# Shaping a minibinder against TsaE

How can a small helical protein hold on to a surface where oily side chains lie among charged ones? This site on TsaE, a tRNA threonylcarbamoyladenosine biosynthesis protein from a Chloroflexota bacterium, mixes phenylalanine, methionine, valine and leucine with several glutamates and an arginine. A binder has to cover the nonpolar groups while leaving the charges a partner or access to water.

The target sequence, possibly one domain of the protein: MTATWEATTDSPEETQSVAKALGSACTGGELFLLTGDLGSGKTCFVQGLARGLDVDEYVHSPTFVMVAQYHQGRLPLFHVDLYRVESEGEAVELGLDEYIGGAGVCAVEWADNAPAVFPPAHLEVRLTDLGGDRRRIVLRANDRRHAALVAALRAAPAPGKR

The starting binder, 81 residues long: MSKKAGGELTPEQEEILEPLDEELRELFKVYRRIQRVYRVASKAKKKGKVSSEVIKEVRELAEIVNAKIVIVVDAKKEVRQ

This is the structural model for those sequences.
């Protein structure tokens, strides 16, 4: 089962609204693999995802965070940043298997630094900086669990300015 | 013939990188254990068995170890260049 979705957002708030809709649809066990250049909005997306999980704690920039855990929402959120990870072995040493496939939601920034450690079942989130506050978001799911998130997003009202 | 980090390393670079690689492996082990403690403590806090100050202290420890990991990773990058 596959699903794709694509949109352009005009502000960080719109990017977070897309991610919030996805987070609101999570039931546990979801894996988000975020790709995009520095400044493309990956952390902003995770902040929106956290809001959809009712996490009332600010999700910080990943400057010095490799793994952050948020347990106060309706599901645990594991935020992983592989920017400084140089090998598959280092990613394994972080213990990523402890965060993937369980009862929580795992969001991974810079996932292409260690692609072999991730299961095929995930939601790919590709973010492109279009200049200013504009971003392009491309979602791709190839399994039933993550395709259900895309379906829920399509059923949600469009993020309206007014 | 070693398949350690990087391709064309000089013997001098290898001598410097080896202790950094060992330090990094130990830091990842410590970091992972702290993350496990955080998870257990967070669950206990939701049940009212542990204070928010304990959660805060465990998070701060994880952040300190993470910062050291970043420093070691950056140092390795400088040695390779």
């Amino acid at each position: 089962m596959t699903a794709t979705w694509e949109a352009t957002t005009d502000s960080p708030e719109e990017t977070q609204s897309v991610a919030k809709a996805l987070g609101s649809a999570c039931t546990g066990g979801e894996l988000f693999l975020l790709t995009g250049d520095l400044g493309s909005g990956k952390t902003c997306f995770v902040q929106g995802l956290a809001r959809g999980l009712d996490v009332d704690e600010y999700v910080h920039s990943p400057t010095f965070v490799m793994v952050a855990q948020y347990h106060q929402g309706r599901l645990p959120l594991f935020h992983v940043d592989l920017y400084r990870v140089e090998s598959e072995g280092e990613a394994v040493e972080l213990g990523l298997d402890e965060y993937i496939g369980g009862a929580g939601v795992c969001a991974v920034e810079w996932a292409d630094n260690a692609p072999a450690v991730f299961p095929p079942a995930h939601l790919e989130v590709r973010l492109t900086d279009l200049g200013g506050d504009r971003r392009r978001i491309v979602l791709r799911a190839n399994d039933r669990r993550h395709a259900a998130l895309v379906a829920a997003l399509r059923a949600a009202p469009a993020p309206g300015k007014r | 013939m070693s398949k350690k980090a990087g391709g064309e390393l000089t013997p001098e670079q290898e001598e410097i990188l080896e202790p950094l690689d060992e330090e990094l492996r130990e830091l990842f082990k410590v970091y992972r254990r702290i993350q496990r403690v955080y998870r257990v403590a967070s669950k206990a806090k939701k049940k009212g068995k542990v204070s928010s100050e304990v959660i805060k202290e465990v998070r701060e420890l994880a952040e300190i170890v993470n910062a050291k990991i970043v420093i070691v990773v950056d140092a390795k990058k400088e040695v390779r260049q």

All structures and changes in binding described here are computed, and none is confirmed by measurement. Each step edits the binder and is compared with the reference, the best design up to that point.

## The target's loops and acidic patch

Should K45T/N66L/V70Y go into affinity maturation? No, it is predicted to undermine binding. In the binder's helix 2, N66 hydrogen-bonds to the backbone of target F64 and rests against V65 and M66, while V70 sits on target F64 and R84. K45, in helix 1, has no steady contact. The variant has no reliable pose, so crowding by the larger tyrosine or leucine is only a guess.

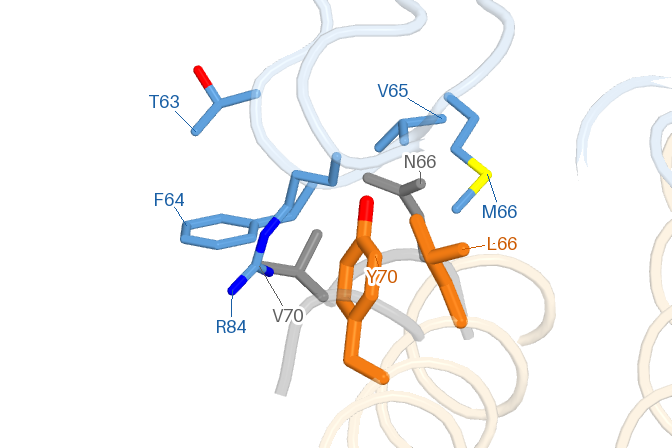
N66L and V70Y near target F64, V65, M66 and R84, with old side chains in gray, new ones in orange and target residues in blue. Dashes in these pictures mark polar contacts in a single prediction; some don't hold up in repeat predictions, and the text doesn't count them.

What does K77F do to the interaction? It loosens it in the prediction. K77, in helix 2, lies against target E86 and close to the like charge of R84. Phenylalanine removes that possible repulsion, but also a positive charge beside a glutamate, which may matter more. The model cannot place this variant with confidence.

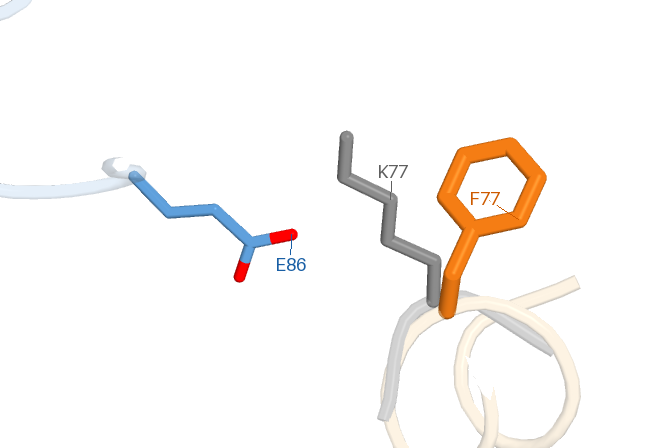
K77F beside target E86, laid onto the reference pose.

If K77Y were made, would binding suffer? Yes, it is expected to. Tyrosine adds a hydroxyl that could in principle reach target E86, yet the pose is again uncertain. The two results suggest that this charged spot suits a flexible lysine better than a ring.

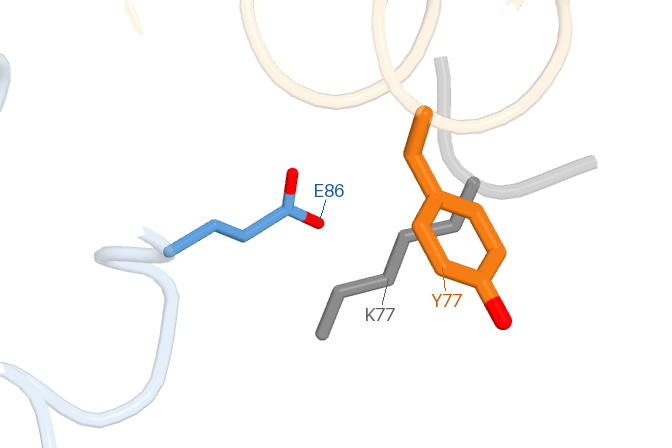
K77Y beside target E86.

Is F28W/D74I/K76F worth taking forward? No, modelled binding weakens. F28, in helix 1, nestles among target M66, E90, E93 and L94. In helix 2, D74 forms a salt bridge with target R84, and K76 forms one with E90. The edits enlarge the ring and remove both charges. Either could hurt, and no dependable pose shows which does.

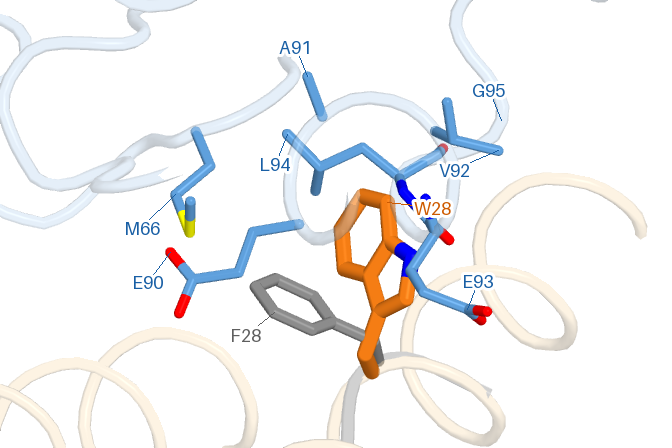
F28W near target M66, E90, E93 and L94, laid onto the reference pose.

## The target's strands and neighboring loops

How does Q35N affect the interaction? It is predicted to tighten it, and this design becomes the reference. Q35, in helix 1, touches target V67 and hydrogen-bonds to its backbone, while bonding to target Q69 through both side chain and backbone. Asparagine, one carbon shorter, keeps only the Q69 bonds. It may fit more easily against the strand, but the contacts alone do not explain the gain.

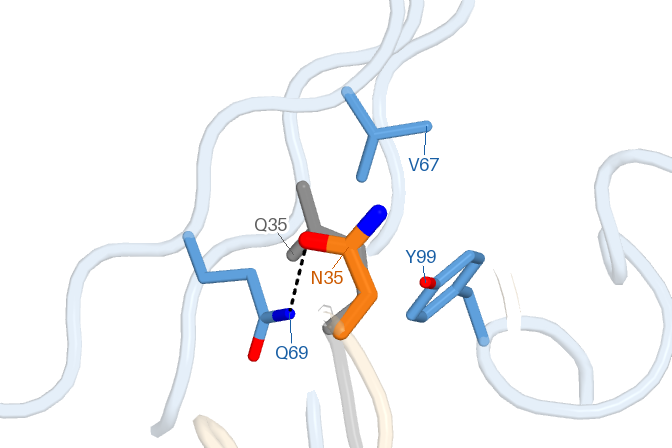
Q35N with target V67, Q69 and Y99.

Would binding suffer with D74N/K77L? Yes, and the predicted loss is large. Asparagine cannot reproduce the salt bridge from D74 to target R84, and leucine offers target E86 no charge. No trustworthy pose emerges. Helix 2 probably benefits from charges that complement this loop, though the two edits cannot be separated.

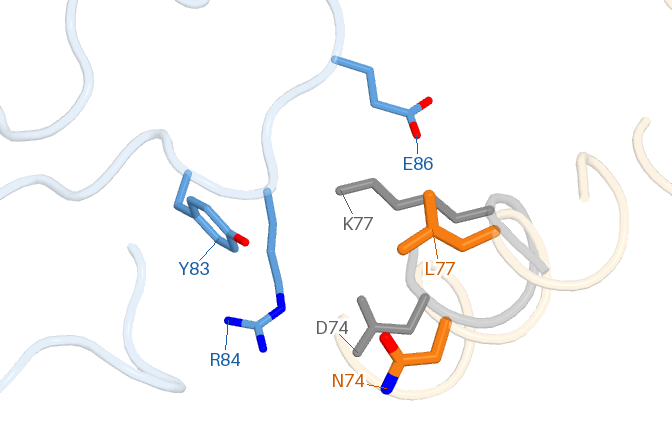
D74N and K77L near target Y83, R84 and E86, laid onto the reference pose.

Does R39M belong in the next design? Yes, it seems to boost computed binding, and it joins the reference. R39, in helix 1, now lies against target H71 and F78 and pairs with E98. Methionine gives up H71 and the salt bridge to settle on target F78 and Y99, while binder N66 loses touch with target V65. A flexible nonpolar chain plausibly suits these two rings better than a charged group that is costly to bury.

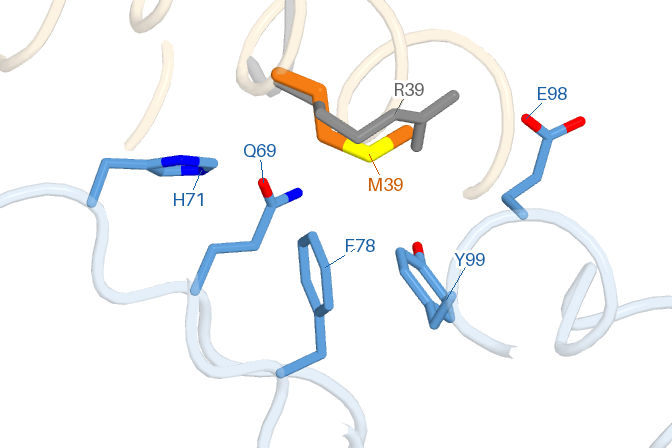
R39M among target Q69, H71, F78, E98 and Y99.

What happens to the interaction with Y38E/S42H? The model has it tightening, so both edits are kept. Their helix 1 positions retain the same partners, with E38 against target Q69 and H42 against target H71. Binder K46 loses its hydrogen bond to the H71 backbone. Histidine may cover H71 more fully than serine, and glutamate may suit the polar Q69, but neither edit can claim the gain alone.

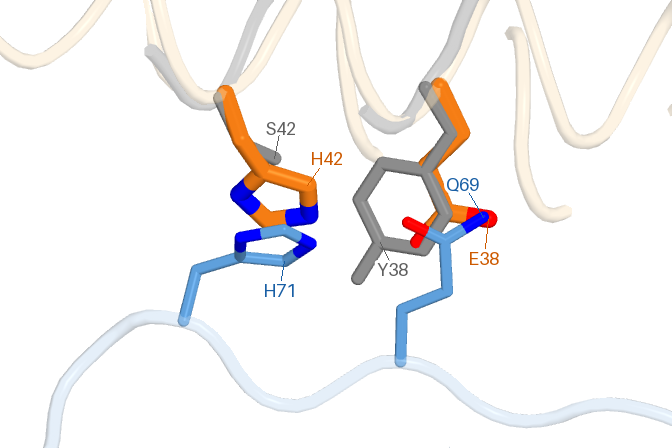
Y38E and S42H with target Q69 and H71.

## Around target F64 and E93

If F28L/N66G/I71A were made, would binding suffer? No, predicted binding improves, and the reference takes on all three. Leucine at 28 keeps target E90 and E93 and exchanges M66 for L94. Glycine at 66 gives up asparagine's hydrogen bond to target F64 and its contact with V65, and only grazes F64. Position 71, in helix 2, has no steady contact either way.

Elsewhere, binder L24 picks up target E90, and K46 regains its bond to the backbone of target H71. Smaller side chains may let the helices seat better, although the credit belongs to the set.

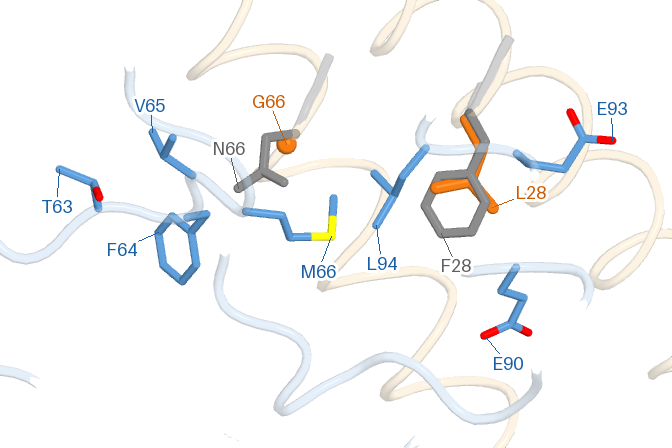
F28L and N66G near target F64, V65, M66, E90, E93 and L94.

Should K29R be included in maturation? It is optional, as computed binding seems unaffected, and the reference keeps K29. This helix 1 lysine rests on target E93, which arginine only brushes. The charge is preserved, so the exact shape probably matters little.

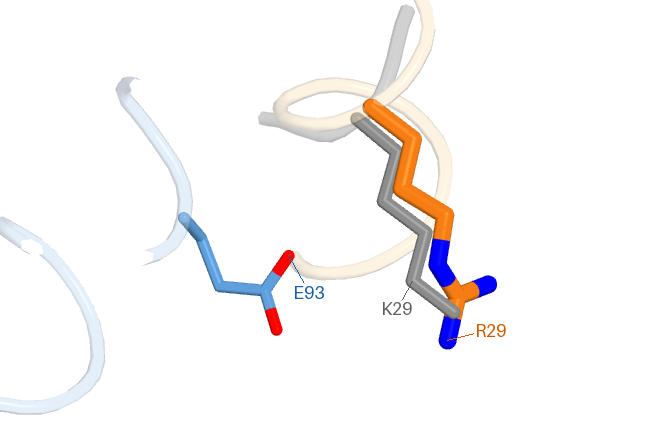
K29R beside target E93.

What does A67V/R80P do to the interaction? It loosens the modelled complex. In helix 2, valine keeps alanine's contact with target F64 and adds a hydrogen bond between the two backbones. Proline removes R80's salt bridge to target E86, and binder K76 loses its bridge to E86 too.

The changes reach helix 1, where L17 gains target G89 and V92 and L20 gains E90. Meanwhile Y31 loses its bond to the backbone of target M66, and N35 loses a contact it has by now made with V67. The lost charge pairs may outweigh the new packing, but neither edit is tested alone.

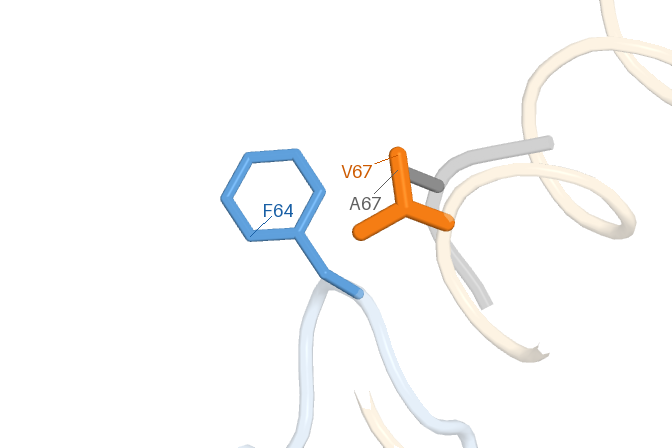
A67V against target F64.

Would A5P/E63M cost any binding? No, it holds steady in the prediction, and neither edit is adopted. Position 5 lies in a binder loop with no lasting target contact. E63, in helix 2, rests on target V65, whereas methionine only skims F64 and V65, probably too lightly to profit from being nonpolar.

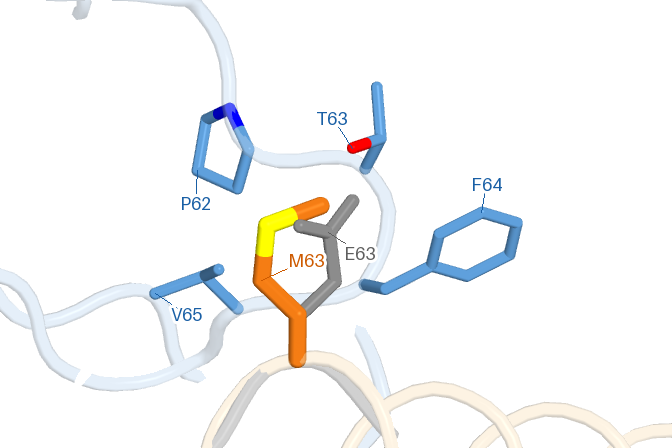
E63M near target P62, T63, F64 and V65.

## From target R84 to the V67 strand

Should L24W/D74G be carried forward? No, it is predicted to undermine binding severely. In helix 1, tryptophan touches target E90 just as leucine does, with no new partner for its bulk. Glycine removes the salt bridge from D74 to target R84 and tends to destabilize a helix. Binder Y31 and N35 also stop packing on target V67, suggesting a shifted fit that either edit could cause.

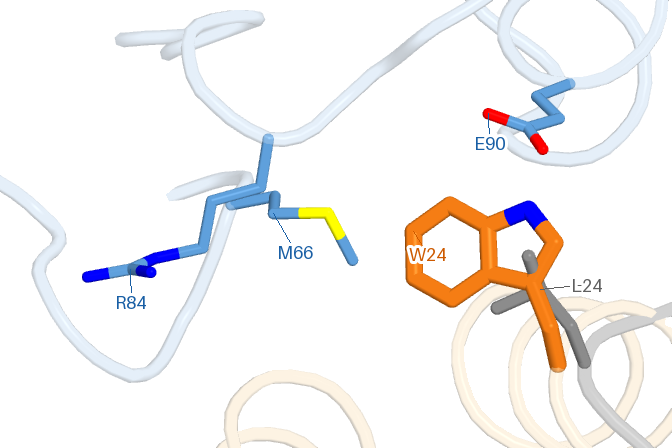
L24W near target M66, R84 and E90.

How does E63Q change the interaction? Nothing notable is predicted, and the reference stays. Glutamine trades glutamate's contact with target V65 for a faint touch on F64 and V65. Together with the methionine result, this suggests that position 63 does not need its charge.

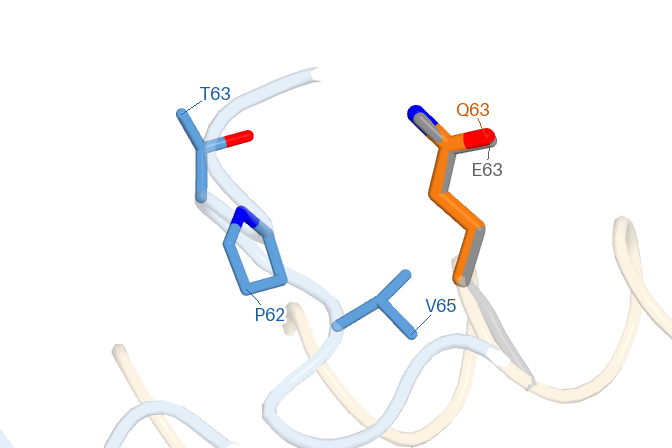
E63Q near target P62, T63 and V65.

If A67G were made, would binding suffer? No, it is expected to hold, and A67 is retained. Without alanine's methyl group, the contact with target F64 becomes marginal. Binder D74 also loses its salt bridge to target R84, so that bridge alone may not explain the losses in the steps that replace D74.

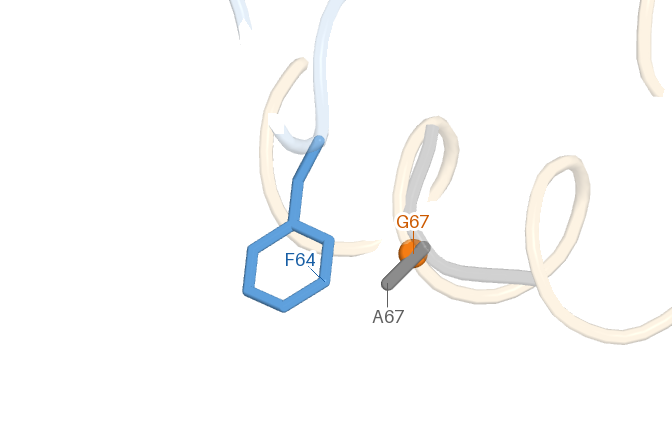
A67G beside target F64.

Is Y31L/R59Y/A67G a candidate for maturation? No, computed binding falls. Y31, in helix 1, packs on target M66, V67 and L94 and hydrogen-bonds to the backbones of M66 and V67. Leucine keeps only the packing on M66 and L94. In helix 2, R59 pairs with target E57 and bonds to the Q69 backbone, while tyrosine merely rests on V65. G67 has no steady contact.

Binder L28 gains target M66 and A62 gains V65, but N35 loses V67. Since A67G alone changes little, the polar bonds lost at 31 and 59 are the likelier cause.

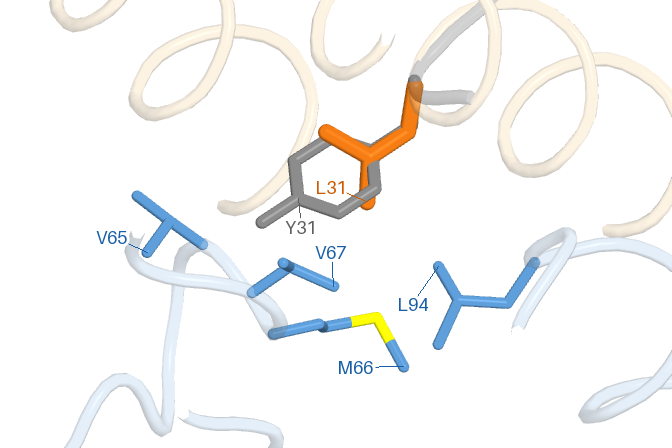
Y31L among target V65, M66, V67 and L94.

## The interface as a whole

Which design comes out best? It carries F28L/Q35N/Y38E/R39M/S42H/N66G/I71A, has a confidently modelled interface, and is predicted to bind far better than the start.

Its sequence: MSKKAGGELTPEQEEILEPLDEELRELLKVYRRINRVEMVAHKAKKKGKVSSEVIKEVRELAEIVGAKIVAVVDAKKEVRQ

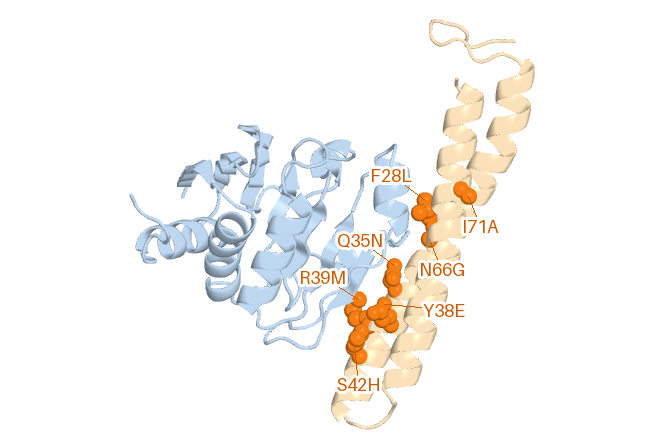
The final complex, with the target in pale blue, the binder in pale orange and side chains that differ from the start as orange spheres.

What does this target want from a binder? Along helix 1, the predictions favor a short amide at 35 beside target Q69 and methionine at 39 against target F78 and Y99, the two gains traced to single edits. They also support keeping tyrosine at 31, where it both packs and bonds to the target backbone. E38 with H42 is favored as a pair, and L28 with G66 and A71 as a set.

Along helix 2, the predictions favor keeping complementary charges: R59 for target E57, D74 for R84, and K76, K77 and R80 near E86 and E90. Only K77 is tested alone, and aromatic rings there are disfavored. Positions 29, 63 and 67 tolerate the single edits tried. Combinations that add bulk at 24, 28, 66 or 70, or strip charges from the face meeting target R84 and E86, are the ones the predictions advise avoiding.